Target, a DUF2730 family protein from Methylobacterium: MDWGPLVTTAISAFAGIVGAFFTWLATRPKNKAEANAVEAQTELTSISGFQILVRELQAERVQLIQVIEKQGGQIEKQSAEIAKLRGVVSNLRSDLDDALAAWRRGEPAPPPKPRGNRA

Starting binder, a 71-residue minibinder: SEEDDAGLSPEERLLKLDLKNLAIVEILVDGAKEVKEIIKRAADGDPDEAAEEILAVTKAAIKDILKVLRW

The two are predicted to dock like this:
């Protein structure tokens, strides 16, 4: 999920509503209106600054997704290698069993079976 | 925090990061809803009191976002 547009929209909604209210308030006959509007602008600047921090969080999220995908790919590769090695061990055991059976009959061991293109 | 993250898998870190982003959005949306309600009541009330309430909501949202960033 791309959080950048969502956070930007939420900041804009919040800042827009608050900013519009204090802009309207500042146009009225003065009571405490200007002091509140100045303070609100300071706080809204702080909220807008959070966009930079959220951008950094999104960059970290992208990096974590890449790490997760890379680790998943390594697991798939290792599983395929294990399956291939199991096949090799099974074939070697079969060849050994054939050789042992021939030895018990007093015969020379048969040649290993060709296995290079098995699917 | 970074110290808590040291014991987390990449998947757990991703979940924690997504929860941070969700919490920030929720804080801002909830704050905007609260401000909207204050403005609605201000139509029948004292706008200076509404201004103080809206400032308090804004400051609380900033404080809550700062807390989330420290998770």
């Amino acid at each position: 999920m791309d959080w950048g547009p969502l956070v930007t929209t939420a900041i804009s909604a919040f800042a827009g509503i608050v900013g519009a209210f204090f802009t309207w308030l500042a146009t009225r006959p003065k009571n405490k209106a200007e002091a509140n509007a100045v303070e609100a602008q300071t706080e809204l600047t702080s909220i807008s600054g959070f966009q930079i921090l959220v951008r950094e969080l999104q960059a970290e999220r992208v990096q974590l997704i890449q790490v997760i995908e890379k680790q998943g790919g390594q697991i798939e590769k290792q599983s395929a290698e294990i399956a291939k090695l199991r096949g090799v061990v099974s074939n070697l055991r079969s060849d050994l069993d054939d050789a042992l059976a021939a030895w018990r009959r007093g015969e020379p061991a048969p040649p290993p079976k060709p296995r290079g293109n098995r699917a | 925090s970074e110290e808590d993250d040291a014991g987390l898998s990449p998947e757990e870190r991703l979940l924690k990061l997504d929860l941070k982003n969700l919490a920030i959005v929720e804080i801002l949306v909830d704050g905007a809803k609260e401000v909207k309600e204050i403005i609605k009541r201000a139509a029948d009330g004292d706008p200076d009191e509404a201004a103080e309430e809206i400032l308090a909501v804004t400051k609380a949202a900033i404080k809550d976002i700062l807390k989330v960033l420290r998770w």

The site runs along the largely helical target. Binder helix 1 meets target residues from W3 to F21 and from L57 to I68, while helix 2 lies against F14 to F50. Every structure here is predicted, and every binding outcome is computed from those structures rather than measured. Each design alters the working design, the best so far, and is compared with it. Substitutions always refer to the binder.

In the R13V and I65V design, the predicted interaction with the target is greatly weakened. Binder R13 originally rests against target L64, and binder I65 against target F50. Valine shortens the reach at both positions, but the complex cannot be placed reliably, and neither substitution can be singled out.

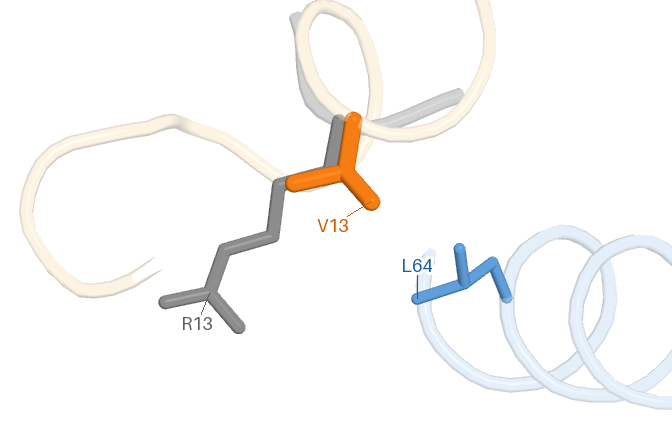
R13V beside target L64, with the old side chain in gray, the new one in orange and target residues in blue. Each close-up shows one of several predicted models, with close polar atoms joined by dashes; the description keeps to bonds found in a majority of the models.

Introducing D18L sharply lowers predicted affinity. Binder D18 forms a salt bridge with target R61 and a hydrogen bond with target W3, and a leucine side chain can make neither. The model gives no dependable pose, so blaming those lost bonds is an inference.

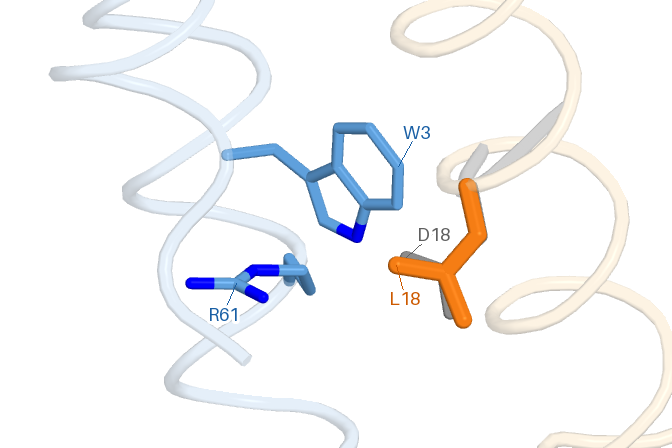
D18L with target W3 and R61.

Together, L28Y and E52M compromise modelled affinity. Binder Y28 keeps the leucine's contacts with target A10, I11 and F14 and also reaches I47. Binder M52 gives up the glutamate's salt bridge to target K32 and only grazes K32 and N36. The cost could come from the bulkier ring, the lost charge pair or both.

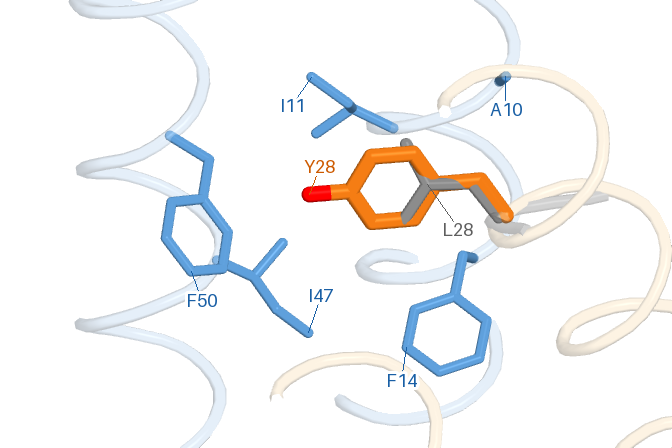
L28Y among target A10, I11, F14, I47 and F50.

With L17V, computed engagement is comparable to that of the working design. Valine touches the same target residues as leucine, L57, E60 and R61, so a smaller hydrophobic side chain seems sufficient here. Binder K20 and L69 pick up target L57 and L53, respectively, without a clear benefit. L17 stays.

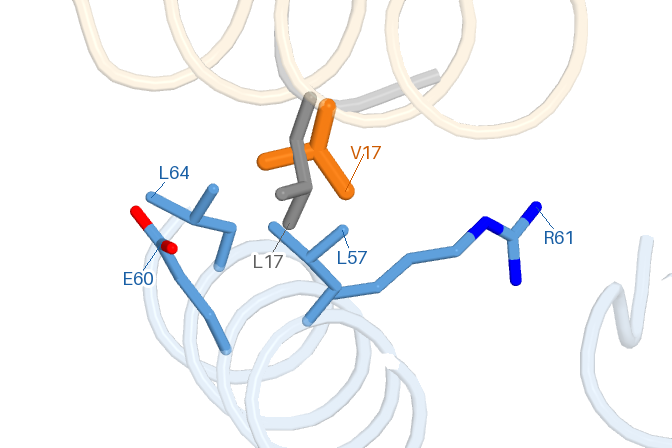
L17V with target L57, E60, R61 and L64.

L14G is predicted to weaken binding. Binder L14 sits among target R61, L64, I65 and I68, and the glycine design has no trustworthy pose. Glycine removes the side chain that fills this mostly hydrophobic patch and also tends to loosen helices, and either effect could explain the loss.

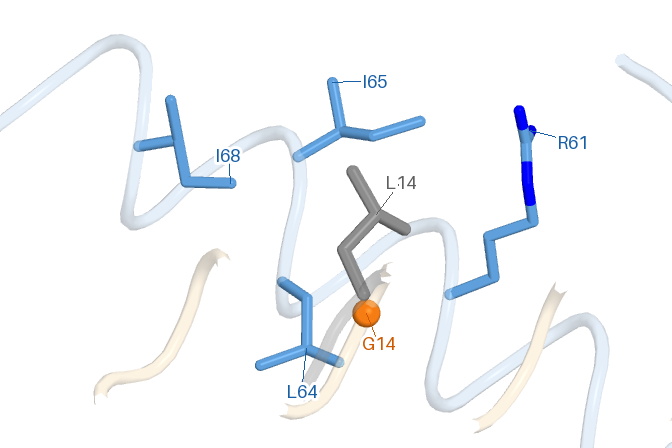
L14G, laid onto the earlier design's pose, with target R61, L64, I65 and I68.

Relative to the working design, D18E seems to leave predicted complex formation about the same. Glutamate retains the salt bridge to target R61 and the hydrogen bond to target W3, and also leans against W3. The position apparently tolerates extra length if the carboxylate remains. D18 is kept.

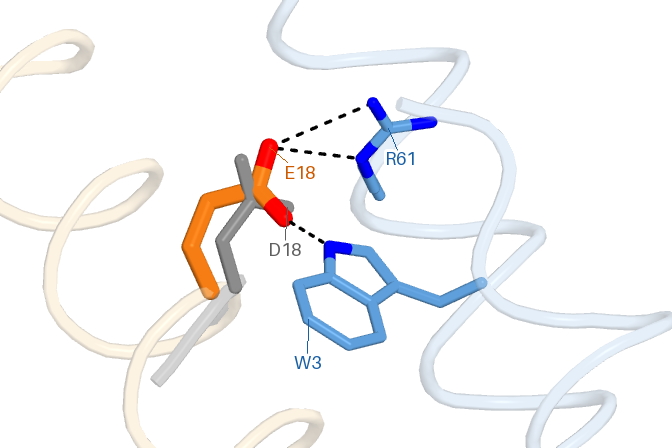
D18E with target W3 and R61.

In the L22K design, the modelled interaction is strengthened. Lysine lies against target W3 as leucine did, and binder N21 gains target V7. Meanwhile, binder D18 loses its hydrogen bond to target W3, binder L14 leaves target I65, and binder A32 eases off target F14. The contacts do not explain the gain, though a positive charge might suit the nearby target D2. L22K enters the working design.

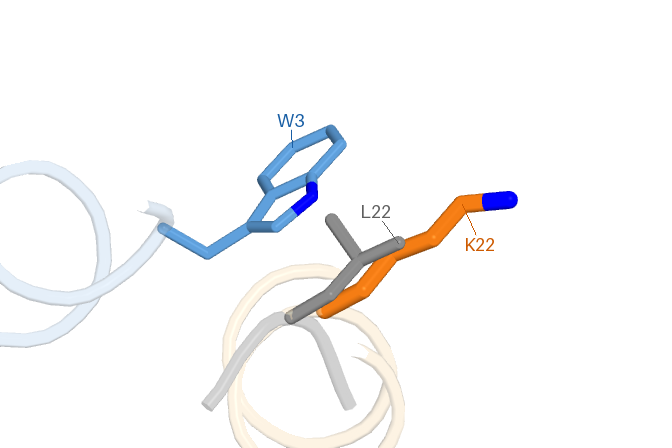
L22K beside target W3.

Introducing R13L lowers predicted affinity. Leucine still touches target L64 and binder L14 regains target I65, but binder I62 loses target F50. Arginine may offer useful reach or a positive charge near target E60. That would fit the earlier valine design too, although the contacts show no such salt bridge.

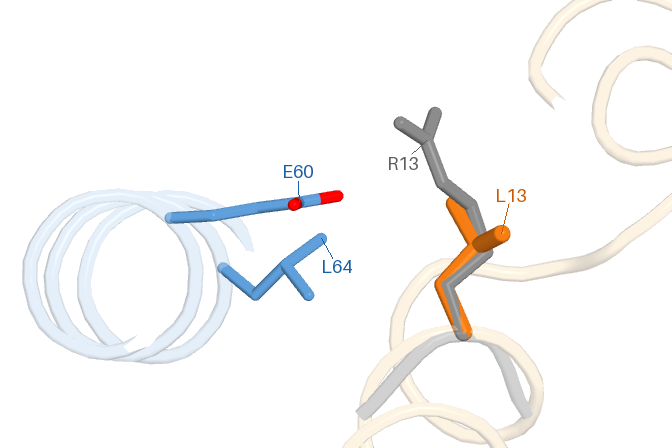
R13L with target E60 and L64.

The L55Q substitution compromises computed affinity. Binder L55 nestles among target F22, N36, E39 and A40. Glutamine keeps F22 and E39 and forms a hydrogen bond to the N36 backbone, but loses A40, and binder K59 no longer packs against target E39. The new bonding, including a salt bridge from binder D48 to target K30, apparently does not repay the loss of a nonpolar side chain.

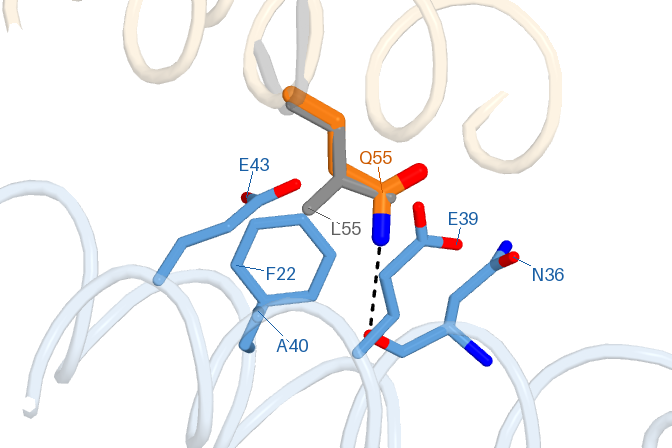
L55Q among target F22, N36, E39, A40 and E43.

L66K leaves modelled engagement close to that of the working design. Lysine contacts target F50 as leucine did, and binder V35 gains target F14. The hydrocarbon stem of lysine can probably cover the ring while its charge stays in solvent. The substitution is not carried forward.

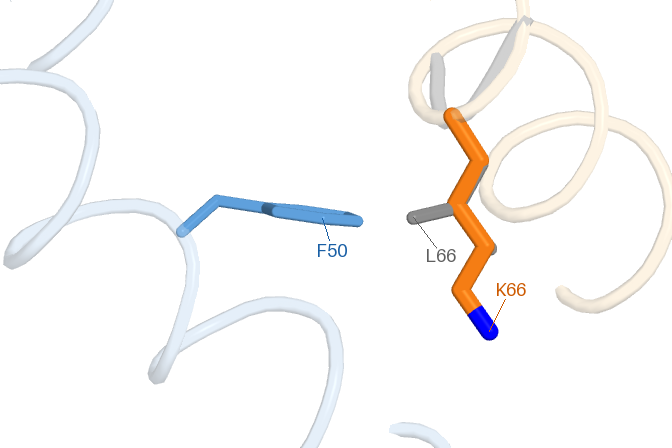
L66K beside target F50.

L14P combined with L66D is predicted to weaken binding. Binder position 14 trades target R61 and I68 for L64 and I65, binder P10 loses target V67, and binder D66 only brushes target F50. Proline can distort a helix, and aspartate offers an aromatic ring little nonpolar surface, so either substitution could be responsible.

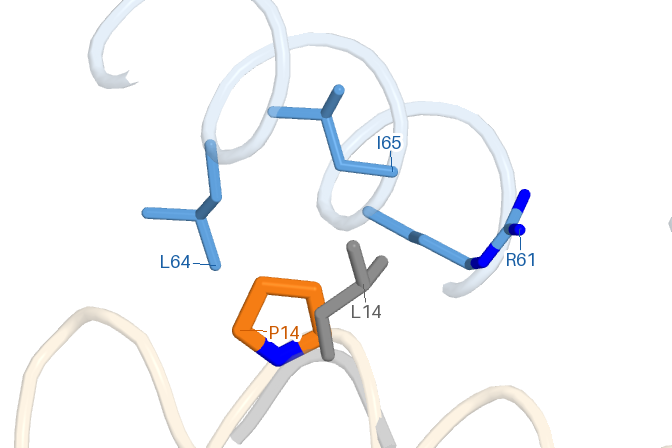
L14P with target R61, L64 and I65, the old binder laid onto the new pose.

Relative to the working design, I62H is predicted to favor complex formation. Binder I62 lies against target E43, I47 and F50. Histidine keeps I47 and F50, adds S46 and forms a hydrogen bond to E43, so a ring that both packs and bonds seems well suited to this mixed surface. Elsewhere, binder T58 gains target E43 and L44, and binder D48 bonds to the backbone of target K32. I62H joins L22K in the working design.

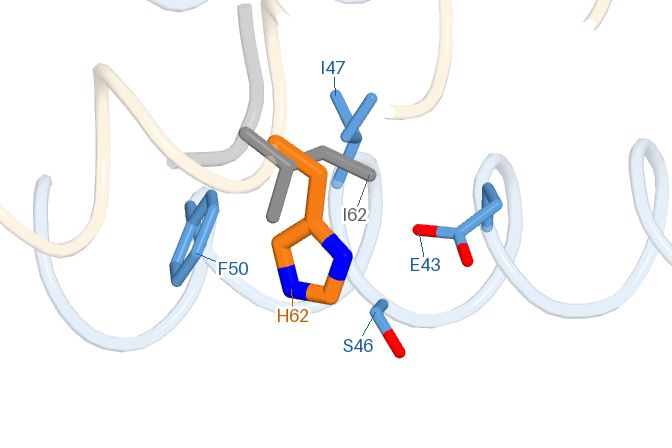
I62H with target E43, S46, I47 and F50.

In the L14R design, the predicted interaction is greatly weakened. Binder position 14 shifts from target R61 to L64, and binder P10 loses target I68. Arginine brings a positive charge to a mostly hydrophobic patch that already has one in R61, which probably makes it a poor fit. Alongside the glycine result, this suggests a need for nonpolar bulk.

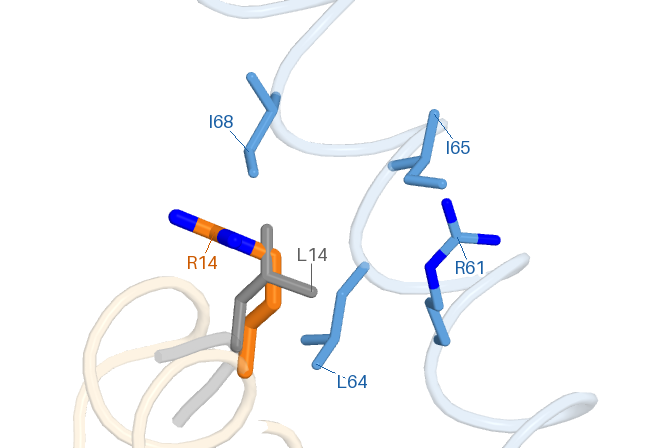
L14R among target R61, L64, I65 and I68.

Introducing D18L into the current working design sharply lowers computed affinity. Here binder D18 pairs with target R61 but also sits near the like-charged target D2. Leucine removes both the attraction and the repulsion, and only skims target M1, W3 and R61. The salt bridge appears to be worth much more than the repulsion costs.

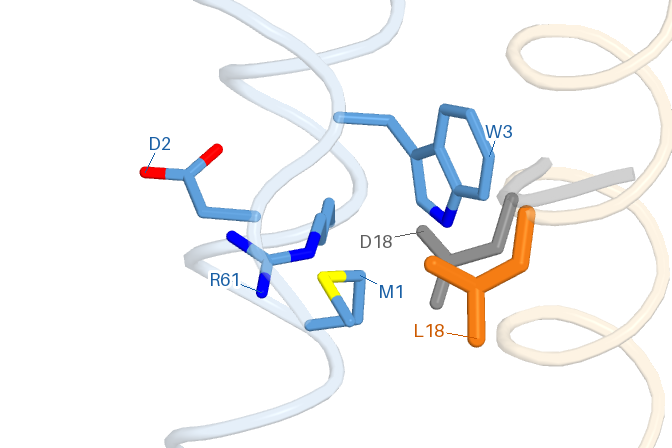
D18L with target M1, D2, W3 and R61.

The D18T substitution compromises predicted affinity. Threonine loses the salt bridge to target R61 and makes only glancing contact with target M1 and W3. It fares less badly than leucine, but polarity alone seems insufficient: of the replacements tried, only the acidic glutamate holds level.

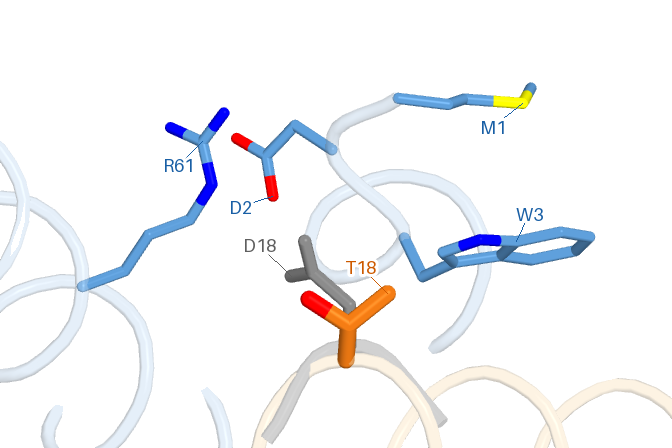
D18T with target M1, D2, W3 and R61.

With A32D, modelled engagement falls below that of the working design. Binder A32 is just within reach of target F14 and I17, and aspartate lightly touches these and A13. Placing a charge by this nonpolar surface without a partner is probably costly. Binder D48 also loses its hold on target K32.

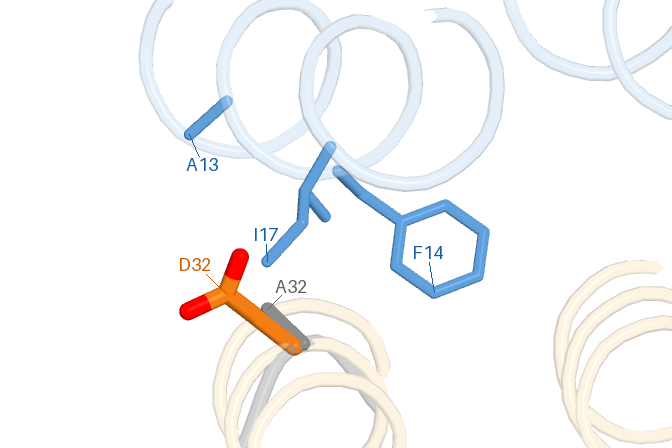
A32D with target A13, F14 and I17.

A51L is predicted to weaken binding severely. Binder A51 fits against target F21 and F22, and leucine extends to L25, A33, N36 and A37 as well. However, binder I54 loses target F22 and binder D48 loses target K32. The larger side chain may wedge the helices apart, so that the added contacts reflect crowding.

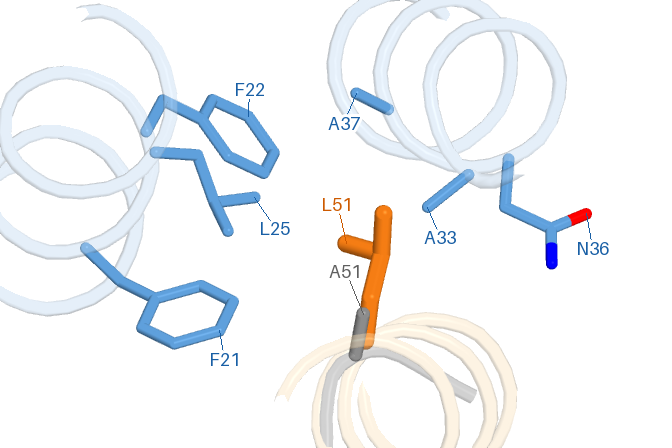
A51L among target F21, F22, L25, A33, N36 and A37.

Relative to the working design, N21Q with I24M is predicted to favor complex formation. Binder Q21 keeps the asparagine's contacts with target W3 and V7, reaches L57, and forms hydrogen bonds to Q58 and the G4 backbone. Binder M24 touches target V7 as isoleucine did. The longer amide, linking two distant stretches of the target sequence, is a plausible source of the gain, but neither substitution is tested alone. Both enter the working design.

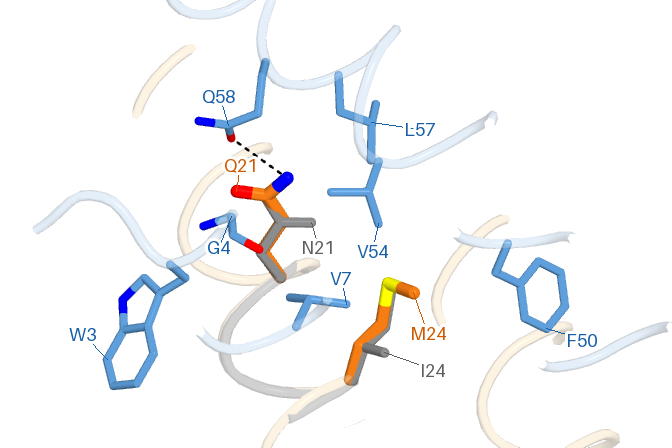
N21Q and I24M with target W3, G4, V7, F50, V54, L57 and Q58.

In the design with L28Y alone, the computed interaction is greatly weakened. Tyrosine meets the same target residues as leucine, A10, I11 and F14, but binder H62 loses target S46, binder L69 loses target L53, and binder D48 loses its bond to the target K32 backbone. The ring may be too bulky to fit without shifting helix 2. It could have contributed to the earlier loss with E52M as well.

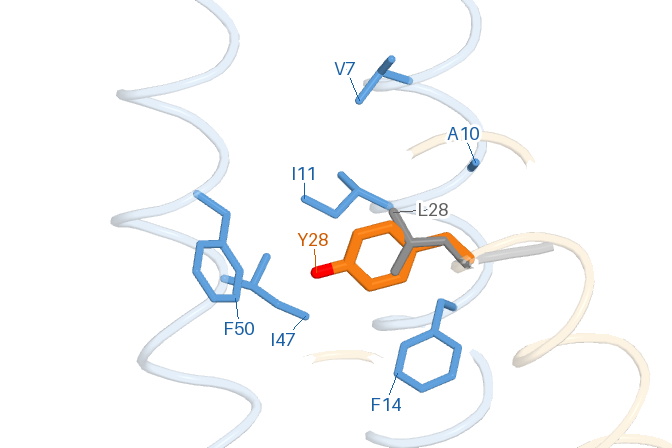
L28Y among target V7, A10, I11, F14, I47 and F50.

The best design overall carries N21Q, L22K, I24M and I62H. It is predicted to bind far better than the starting binder, and its modelled interface is confident.

Final binder: SEEDDAGLSPEERLLKLDLKQKAMVEILVDGAKEVKEIIKRAADGDPDEAAEEILAVTKAAHKDILKVLRW

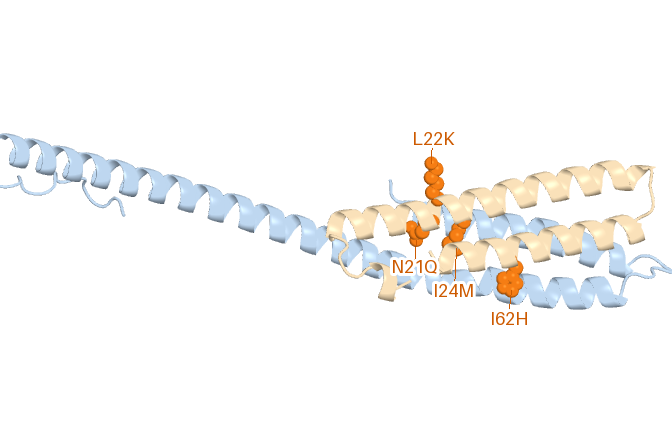
The whole final complex, with the target in pale blue, the binder in pale orange and side chains that differ from the start as orange spheres.

For this target, the predictions favor a closely fitted hydrophobic interface with a few well-placed polar groups. Leucine suits binder position 14 against target R61, I65 and I68, position 28 against target A10, I11 and F14, and position 55 against target N36, E39 and A40. Binder position 51 does better with a small alanine beside target F21 and F22. Binder V25, V35 and I54 add nonpolar packing, though they are never varied.

Among polar groups, the predictions favor an acid at binder position 18 to pair with target R61, and histidine at 62 to bond with target E43 while covering I47 and F50. They also favor glutamine at 21, reaching target G4 and Q58, in combination with methionine at 24. Lysine at 22 and arginine at 13 both do better than leucine, for less certain reasons. Binder position 17 tolerates valine, and 66 tolerates lysine.

The predictions argue against removing the negative charge at binder position 18, placing glycine or arginine at 14, adding bulk at 28 or 51, and putting aspartate at 32 or glutamine at 55. Extra contacts alone are a poor guide, since a larger side chain can touch more of the target and still lower predicted affinity.